The target is a DUF4242 domain-containing protein.

Target sequence: MTTQPFFMVYLENEKTPAFIHTTLDSAENEAKRLARIYKKKAFVLCSIKSFEINEFTISDCRPESDLPF

Starting antibody Fv, with heavy (HC) and light (LC) chains each numbered sequentially: VH: EVQLVQSGAEVKKPGESLKISCKGSGYDVRNSAIGWVRQMPGKGLEWMGIIHMYRSLTRYSPSFQGQVTISADKSITTAYLQWSSLKASDTAMYYCARHKSPEGFDYWGQGTLVTVSS VL: DIVMTQTPLSSPVTLGQPASISCRSSQSLEDSDGENLLSWLQQRPGQPPRLLIYDASNRFSGVPDRFSGSGAGTDFTLKISRVEAEDVGVYYCMQDLEVPYTFGGGTKVEIK

This is the structural model for those sequences.
Amino acid sequence: MTTQPFFMVYLENEKTPAFIHTTLDSAENEAKRLARIYKKKAFVLCSIKSFEINEFTISDCRPESDLPF
Amino acid sequence: EVQLVQSGAEVKKPGESLKISCKGSGYDVRNSAIGWVRQMPGKGLEWMGIIHMYRSLTRYSPSFQGQVTISADKSITTAYLQWSSLKASDTAMYYCARHKSPEGFDYWGQGTLVTVSS
Amino acid sequence: DIVMTQTPLSSPVTLGQPASISCRSSQSLEDSDGENLLSWLQQRPGQPPRLLIYDASNRFSGVPDRFSGSGAGTDFTLKISRVEAEDVGVYYCMQDLEVPYTFGGGTKVEIK
């Protein structure tokens, strides 16, 4: 569970997102709908790394198939 | 369970102001919006506009831009539709509906009948 | 604005028989991912609209499987395999692709 990515949708120059999507498809659907409705660029954000107190553990949360590199 | 409860029927005269409400419950306002739809007596459905109360974004149908104001109070999960000066042609049933990806307008309020007559 | 045209305007149907409603859009409802953003709504007499089908063919939660949607691009169909008394009402298609969201003129289904 701690190694699974999560996603959020940010509209350019708007309020910080709060809803967490557990799948890329869910986030992409919202992003497209918001962009069409409000005529603003929508970014799908993906968790990349997490850090925890004491004995820092680095988890790579990036979805393998959706990373640009 | 998702519920949208609208304010009661209104009987008004031309020139009066009006604000009707749509109170939502049972869903996350951070991932959905509220749309307003008009149905004139014996007619079909017309989309008026939509508000995302968490993101503070509103979009109007061109046909209703400047004719109504859509607003919300997210602290009580309530959307509003208001007129500054009603016309007889505003006589209609008004529905609110939740808009969410991918389903679209999935849950609807019971409707608010607005009657505007001399 | 995307114009939505429904046929027929009225569909009298014998109880237990199928009904078919057509919807045509003035432009393709296909999004960039190939999904067709077309919804079907039911409005029973004296009631608010109710979502039946989204994305042309996906049945909404709680909707009986006698309702099915099909089509793509500009041509869409709602089918009721066996009409029941509770299916009386007006059916609307709606494009959910771009604002302003637009509806078909409605099809009245009634028992004859």

All structures and mutation effects described here come from computational predictions, not from measurements.

## Mutant 1

Q: HC S101 rests against target N29 and hydrogen-bonds to its backbone, while LC L37 grazes target R33. What does HC S101A with LC L37F do?

A: The modelled interaction stays about the same, and the parent is kept. HC A101 contacts target N29 and R33, and LC F37 meets target R36. Salt bridges to target E30 and R33 disappear elsewhere, perhaps offsetting the added packing.

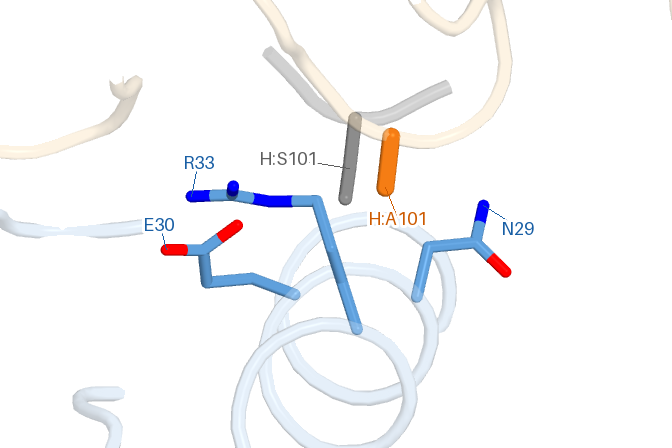
HC S101A beside target N29, E30 and R33, with the old side chain gray, the new one orange and target residues blue. Throughout, dashed lines are the polar contacts of just the one model drawn; only those that persist from model to model count as bonds in the text.

## Mutant 2

Q: HC N31 lies against target F19, and LC L97 against target R36. How does HC N31I with LC L97Q fare?

A: The modelled interaction gets weaker, so both mutations are dropped. The mutant cannot be placed reliably, leaving no contacts to explain the loss.

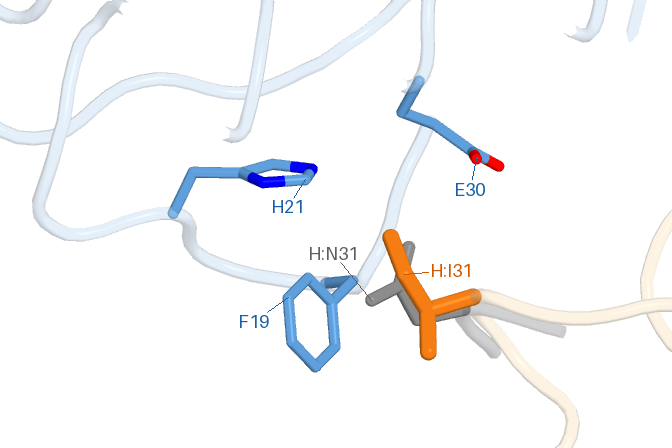
HC N31I near target F19, H21 and E30.

## Mutant 3

Q: HC K100, in CDR-H3, has no consistent target contact. What follows from HC K100T?

A: Little changes in predicted strength, and the parent stays. HC T100 just reaches target R33, which gains a backbone hydrogen bond with HC H99 but loses its links to HC P102 and LC D96. These shifts may roughly cancel.

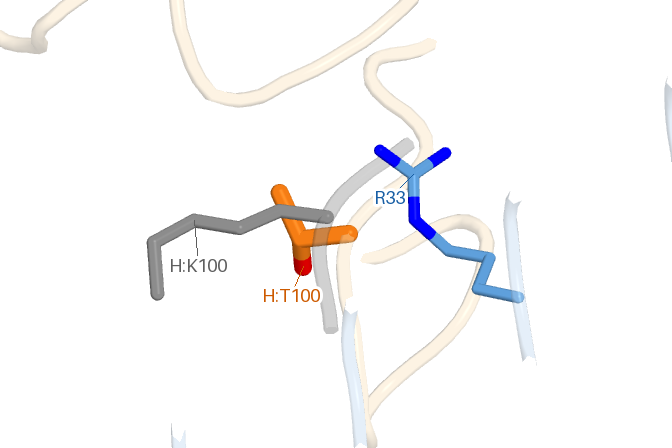
HC K100T with target R33.

## Mutant 4

Q: HC L57, in CDR-H2, leans on target Y38. Does HC L57M make a difference?

A: The modelled interaction is essentially unchanged, so leucine remains. Methionine keeps the contact with target Y38 and also reaches L11 and E14, but touching more residues with a flexible side chain apparently adds little.

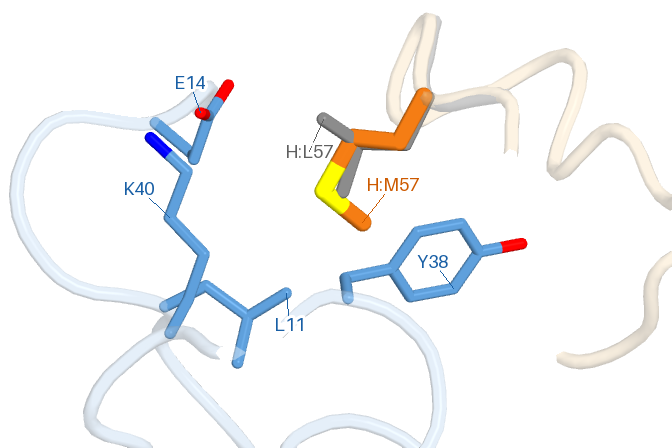
HC L57M among target L11, E14, Y38 and K40.

## Mutant 5

Q: LC D33, in CDR-L1, forms a salt bridge with target K32. What is the effect of LC D33E?

A: Predicted strength holds level, and the parent is retained. The longer glutamate lies along target K32 and keeps the salt bridge, suggesting that either acid serves here.

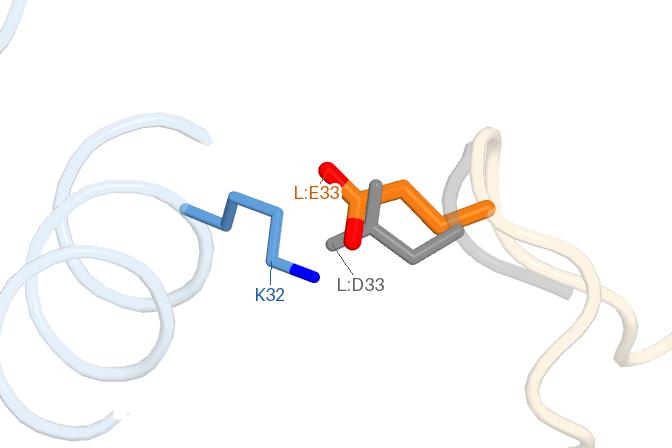
LC D33E next to target K32.

## Mutant 6

Q: LC D33 and LC D96 form salt bridges with target K32 and R33, respectively. What happens with LC D33Y/D96Y?

A: This pair weakens the modelled interaction and is discarded. The new contacts are uncertain. Removing negative charges that face a basic helix is a plausible cause, though the two mutations cannot be judged separately.

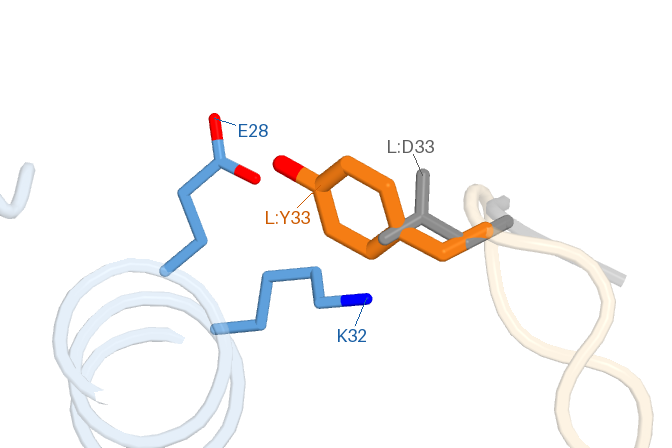
LC D33Y, overlaid on the parent's pose, with target E28 and K32.

## Mutant 7

Q: HC R55 pairs with target E30, touches L34 and hydrogen-bonds to the V9 backbone, while LC L97 contacts target R36. What comes of HC R55Y with LC L97Y?

A: The modelled interaction is about as strong as before, and neither mutation is adopted. HC Y55 lies against target L11, E14, K15 and L34, while LC Y97 adds a backbone hydrogen bond to target R36. The new contacts may only balance the polar ones lost, including the salt bridge from LC D96 to target R33.

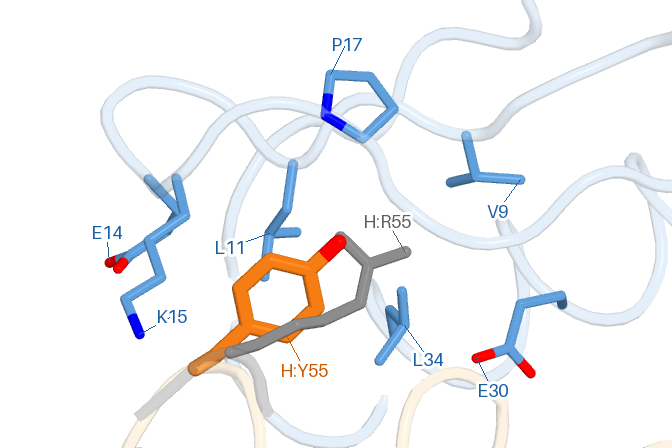
HC R55Y amid target V9, L11, E14, K15, E30 and L34.

## Mutant 8

Q: HC V29, in CDR-H1, makes no lasting target contact, and HC S101 hydrogen-bonds to the backbone of target N29. How does HC V29F/S101A compare with the parent?

A: The modelled interaction gets stronger, and this mutant becomes the parent. HC A101 sits against target N29 and R33, and HC L57 gains a backbone hydrogen bond to target Y38. HC F29 still has no consistent contact, so it may act through loop shape. Neither mutation is tested alone, although HC S101A brings no gain in mutant 1 with a different partner.

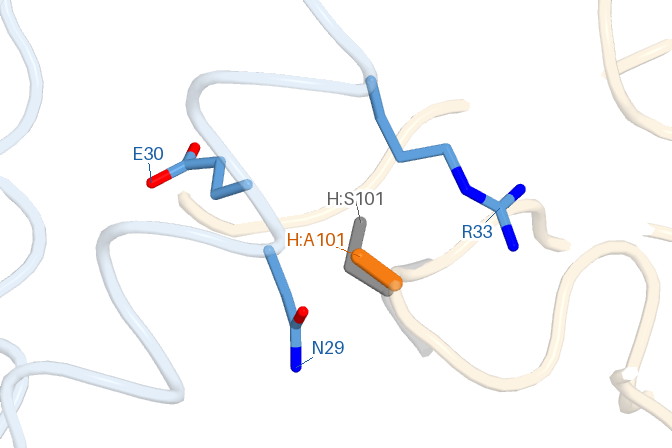
HC S101A alongside target N29, E30 and R33.

## Mutant 9

Q: HC R30, in CDR-H1, rests on target A18. What does HC R30M do?

A: A weaker modelled interaction results, so arginine stays. Methionine contacts target F19 instead of A18. It cannot donate side-chain hydrogen bonds, which may suit it less to the backbone of this target loop.

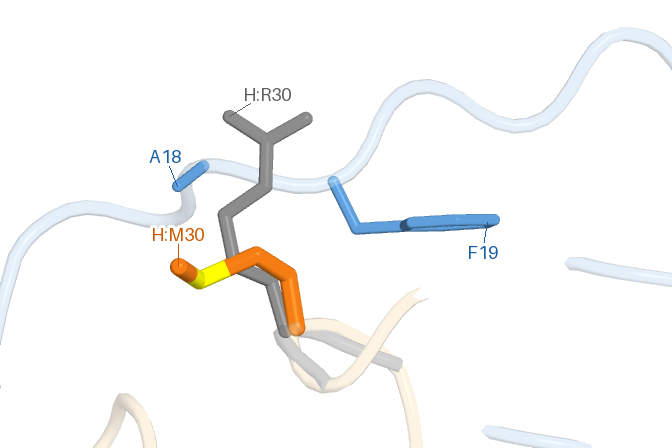
HC R30M by target A18 and F19.

## Mutant 10

Q: HC I51 brushes target Y38, while HC Y54 covers target K15, P17 and A18, with hydrogen bonds to K15 and T16. What is the result of HC I51L/Y54L?

A: The modelled interaction weakens, and the parent stands. No dependable pose emerges. Leucine lacks the ring and hydroxyl that tyrosine offers the target loop, a possible explanation, but HC I51L could also contribute.

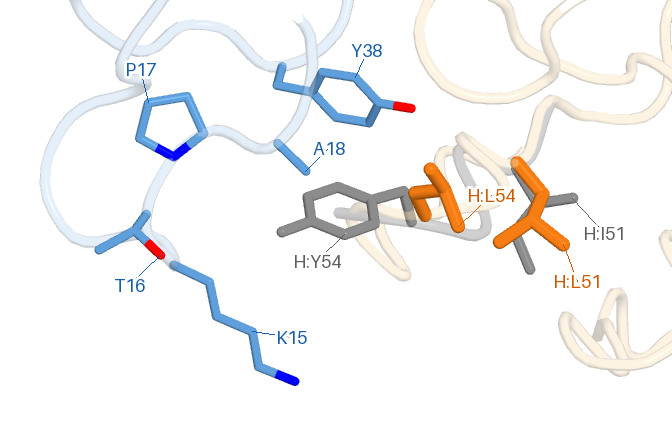
HC I51L/Y54L with target K15, T16, P17, A18 and Y38.

## Mutant 11

Q: HC H99 hydrogen-bonds to target R33, and HC A101 touches target N29 and R33. Where does HC H99F/A101K lead?

A: The modelled interaction gets much weaker, and the pair is rejected. Although the geometry is uncertain, phenylalanine cannot supply histidine's side-chain hydrogen bond, and lysine probably brings bulk and like charge close to target R33.

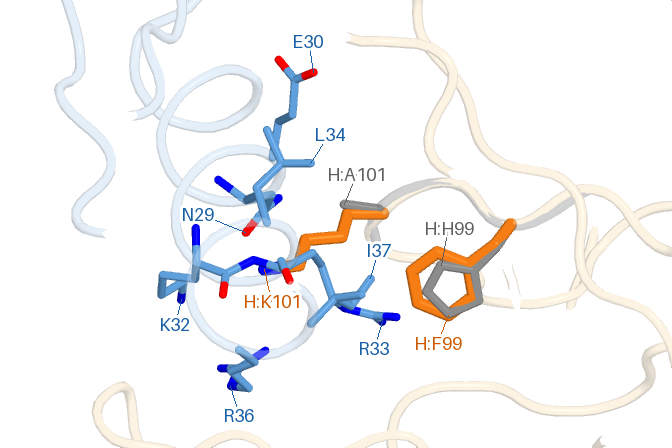
HC H99F/A101K, superimposed on the parent's pose, beside target N29, K32, R33 and I37.

## Mutant 12

Q: In the current parent, LC D55 has no stable target contact, and LC Y101 only skims target I37. How does LC D55I/Y101R turn out?

A: It gives a weaker modelled interaction and is set aside. The pose is unreliable, and the sparse contacts in the parent do not explain the decline.

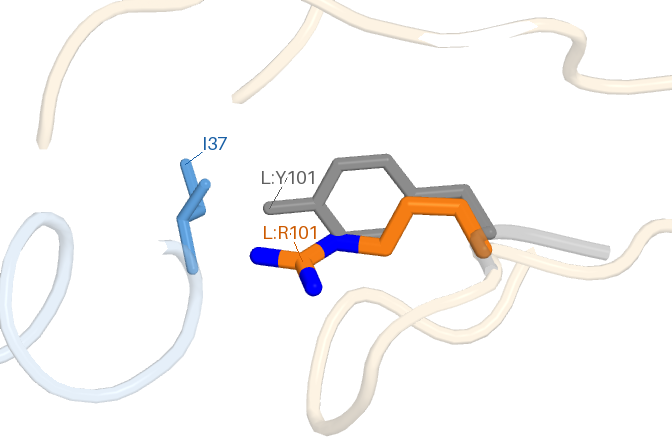
LC Y101R near target I37.

## Mutant 13

Q: HC D28 contacts target F19, while HC L57 touches target E14 and Y38 and has a backbone hydrogen bond to the latter. What does HC D28T/L57I change?

A: The modelled interaction becomes weaker, so neither mutation is kept. Both new residues retain their packing partners, but HC I57 lacks the hydrogen bond. Branching close to the backbone might disturb CDR-H2, though an effect of HC D28T cannot be excluded.

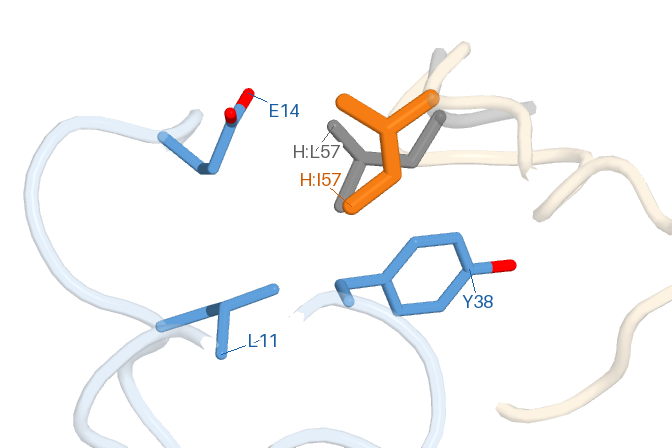
HC L57I beside target L11, E14 and Y38.

## Mutant 14

Q: HC A101 lies against target N29 and R33, and HC P102 has only a glancing contact with target N29. What happens with HC A101E/P102Y?

A: A far weaker modelled interaction leaves the parent in place. The new contacts cannot be assigned with confidence. Two larger side chains may crowd the target helix, even though glutamate's charge complements target R33.

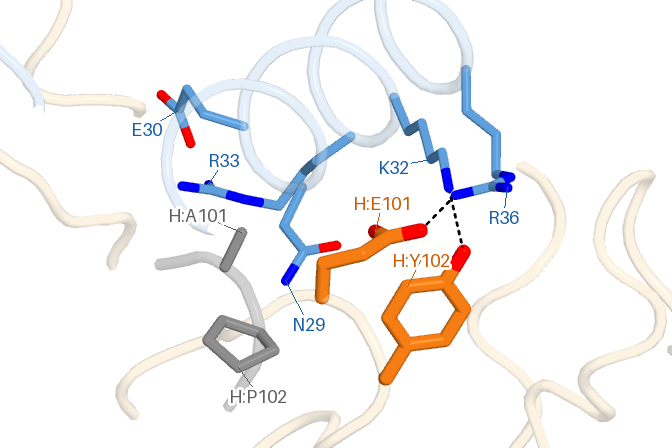
HC A101E/P102Y with target N29, E30, K32, R33 and R36.

## Mutant 15

Q: HC R55 now touches target L34 and hydrogen-bonds to the V9 backbone, while HC K100 has no regular target partner. How does HC R55Y/K100T fare?

A: Together they strengthen the modelled interaction, giving a new parent. HC Y55 spreads over target L11, E14 and K15, HC T100 grazes target R33, and HC H52 gains packing and a backbone hydrogen bond with target Y38.

Neither mutation brings a gain earlier, in mutants 3 and 7, so the benefit seems to depend on their pairing or on the background. For example, HC R55 has already lost its salt bridge to target E30 and may now cost less to replace.

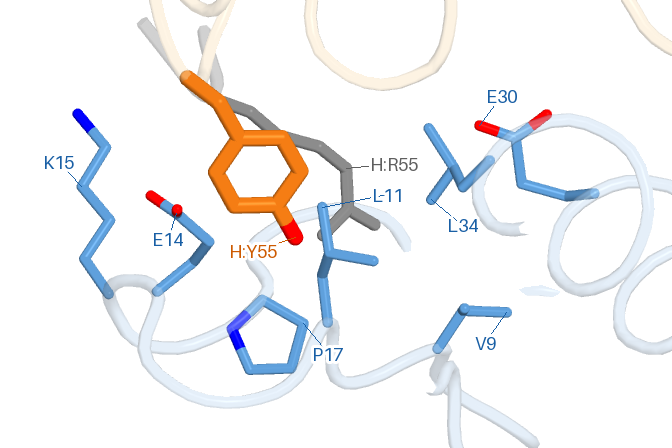
HC R55Y among target V9, L11, E14, K15 and L34.

## Mutant 16

Q: HC A33, in CDR-H1, only just reaches target R33 and Y38. What is the effect of HC A33D?

A: The modelled interaction gets much stronger, and this mutant takes over as parent. HC D33 forms a salt bridge with target R33 and both hydrogen-bonds to and packs against target Y38. This single mutation earns the credit, probably because one short acidic side chain satisfies both polar partners.

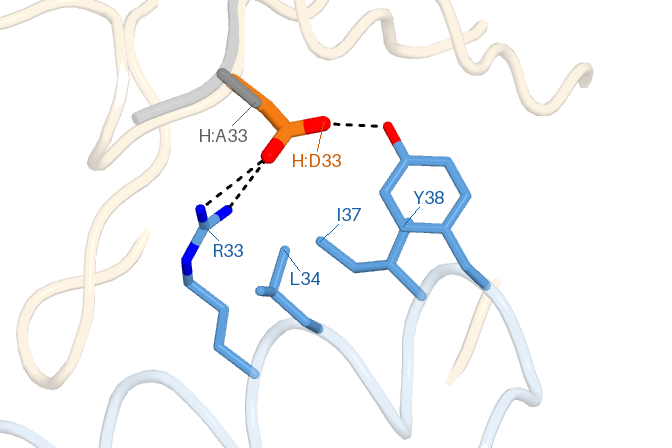
HC A33D with target R33, L34, I37 and Y38.

## Mutant 17

Q: HC N31 contacts target F19, and HC Y55 lies across target L11, E14 and K15. What follows from HC N31K/Y55D?

A: The modelled interaction weakens sharply, so the parent is kept. HC K31 still touches target F19. HC D55 hydrogen-bonds to the backbone of target K15, but loses L11 and sits close to the negative E14. Repulsion and lost packing are likely causes, though HC N31K may share the blame.

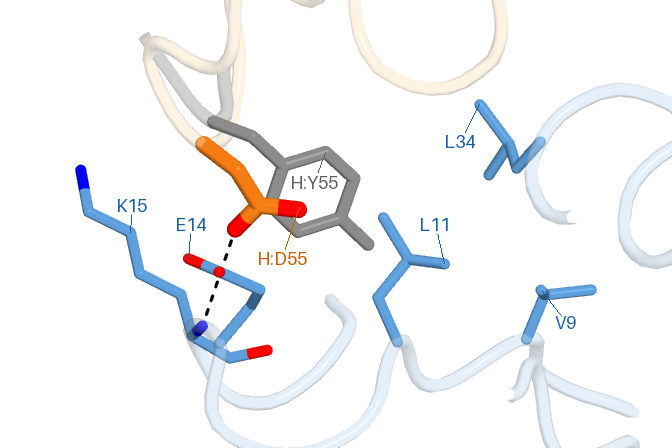
HC Y55D near target V9, L11, E14, K15 and L34.

## What this target wants

The best design overall is mutant 16, carrying HC V29F/A33D/R55Y/K100T/S101A and an unchanged LC. Its modelled interaction is much stronger than the starting design's, and its interface is confidently predicted.

Final sequence: VH: EVQLVQSGAEVKKPGESLKISCKGSGYDFRNSDIGWVRQMPGKGLEWMGIIHMYYSLTRYSPSFQGQVTISADKSITTAYLQWSSLKASDTAMYYCARHTAPEGFDYWGQGTLVTVSS VL: DIVMTQTPLSSPVTLGQPASISCRSSQSLEDSDGENLLSWLQQRPGQPPRLLIYDASNRFSGVPDRFSGSGAGTDFTLKISRVEAEDVGVYYCMQDLEVPYTFGGGTKVEIK

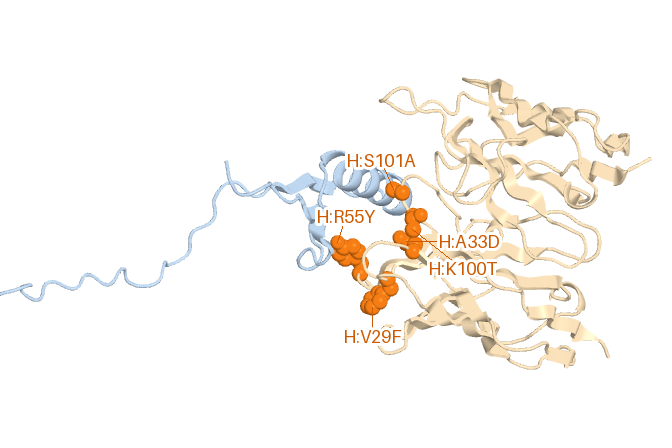
The whole final complex, with the target pale blue, the binder pale orange and side chains that differ from the start as orange spheres.

At the target helix, the predictions most clearly favor aspartate at HC 33, where it engages target R33 and Y38. They also favor keeping the hydrogen-bonding HC H99 and a small residue at HC 101. The acids LC D31 and LC D33 pair with target R36 and K32, and glutamate serves about equally at LC 33. Nonpolar HC I50 and LC V99 cover target I37, while HC H52, L57 and R59 gather around target Y38.

Along the target stretch from L11 to F19, the favored design presents tyrosines at HC 54 and 55, and arginine at HC 30 to reach the backbone of target A18. HC F29 and HC T100 arrive in favorable pairs, with no individual benefit shown.

The predictions argue against methionine at HC 30. On the less direct evidence of paired mutations, they also discourage bulky or charged replacements around HC 101, an acid at HC 55, leucine at HC 54, and removing the LC acids that face the basic helix.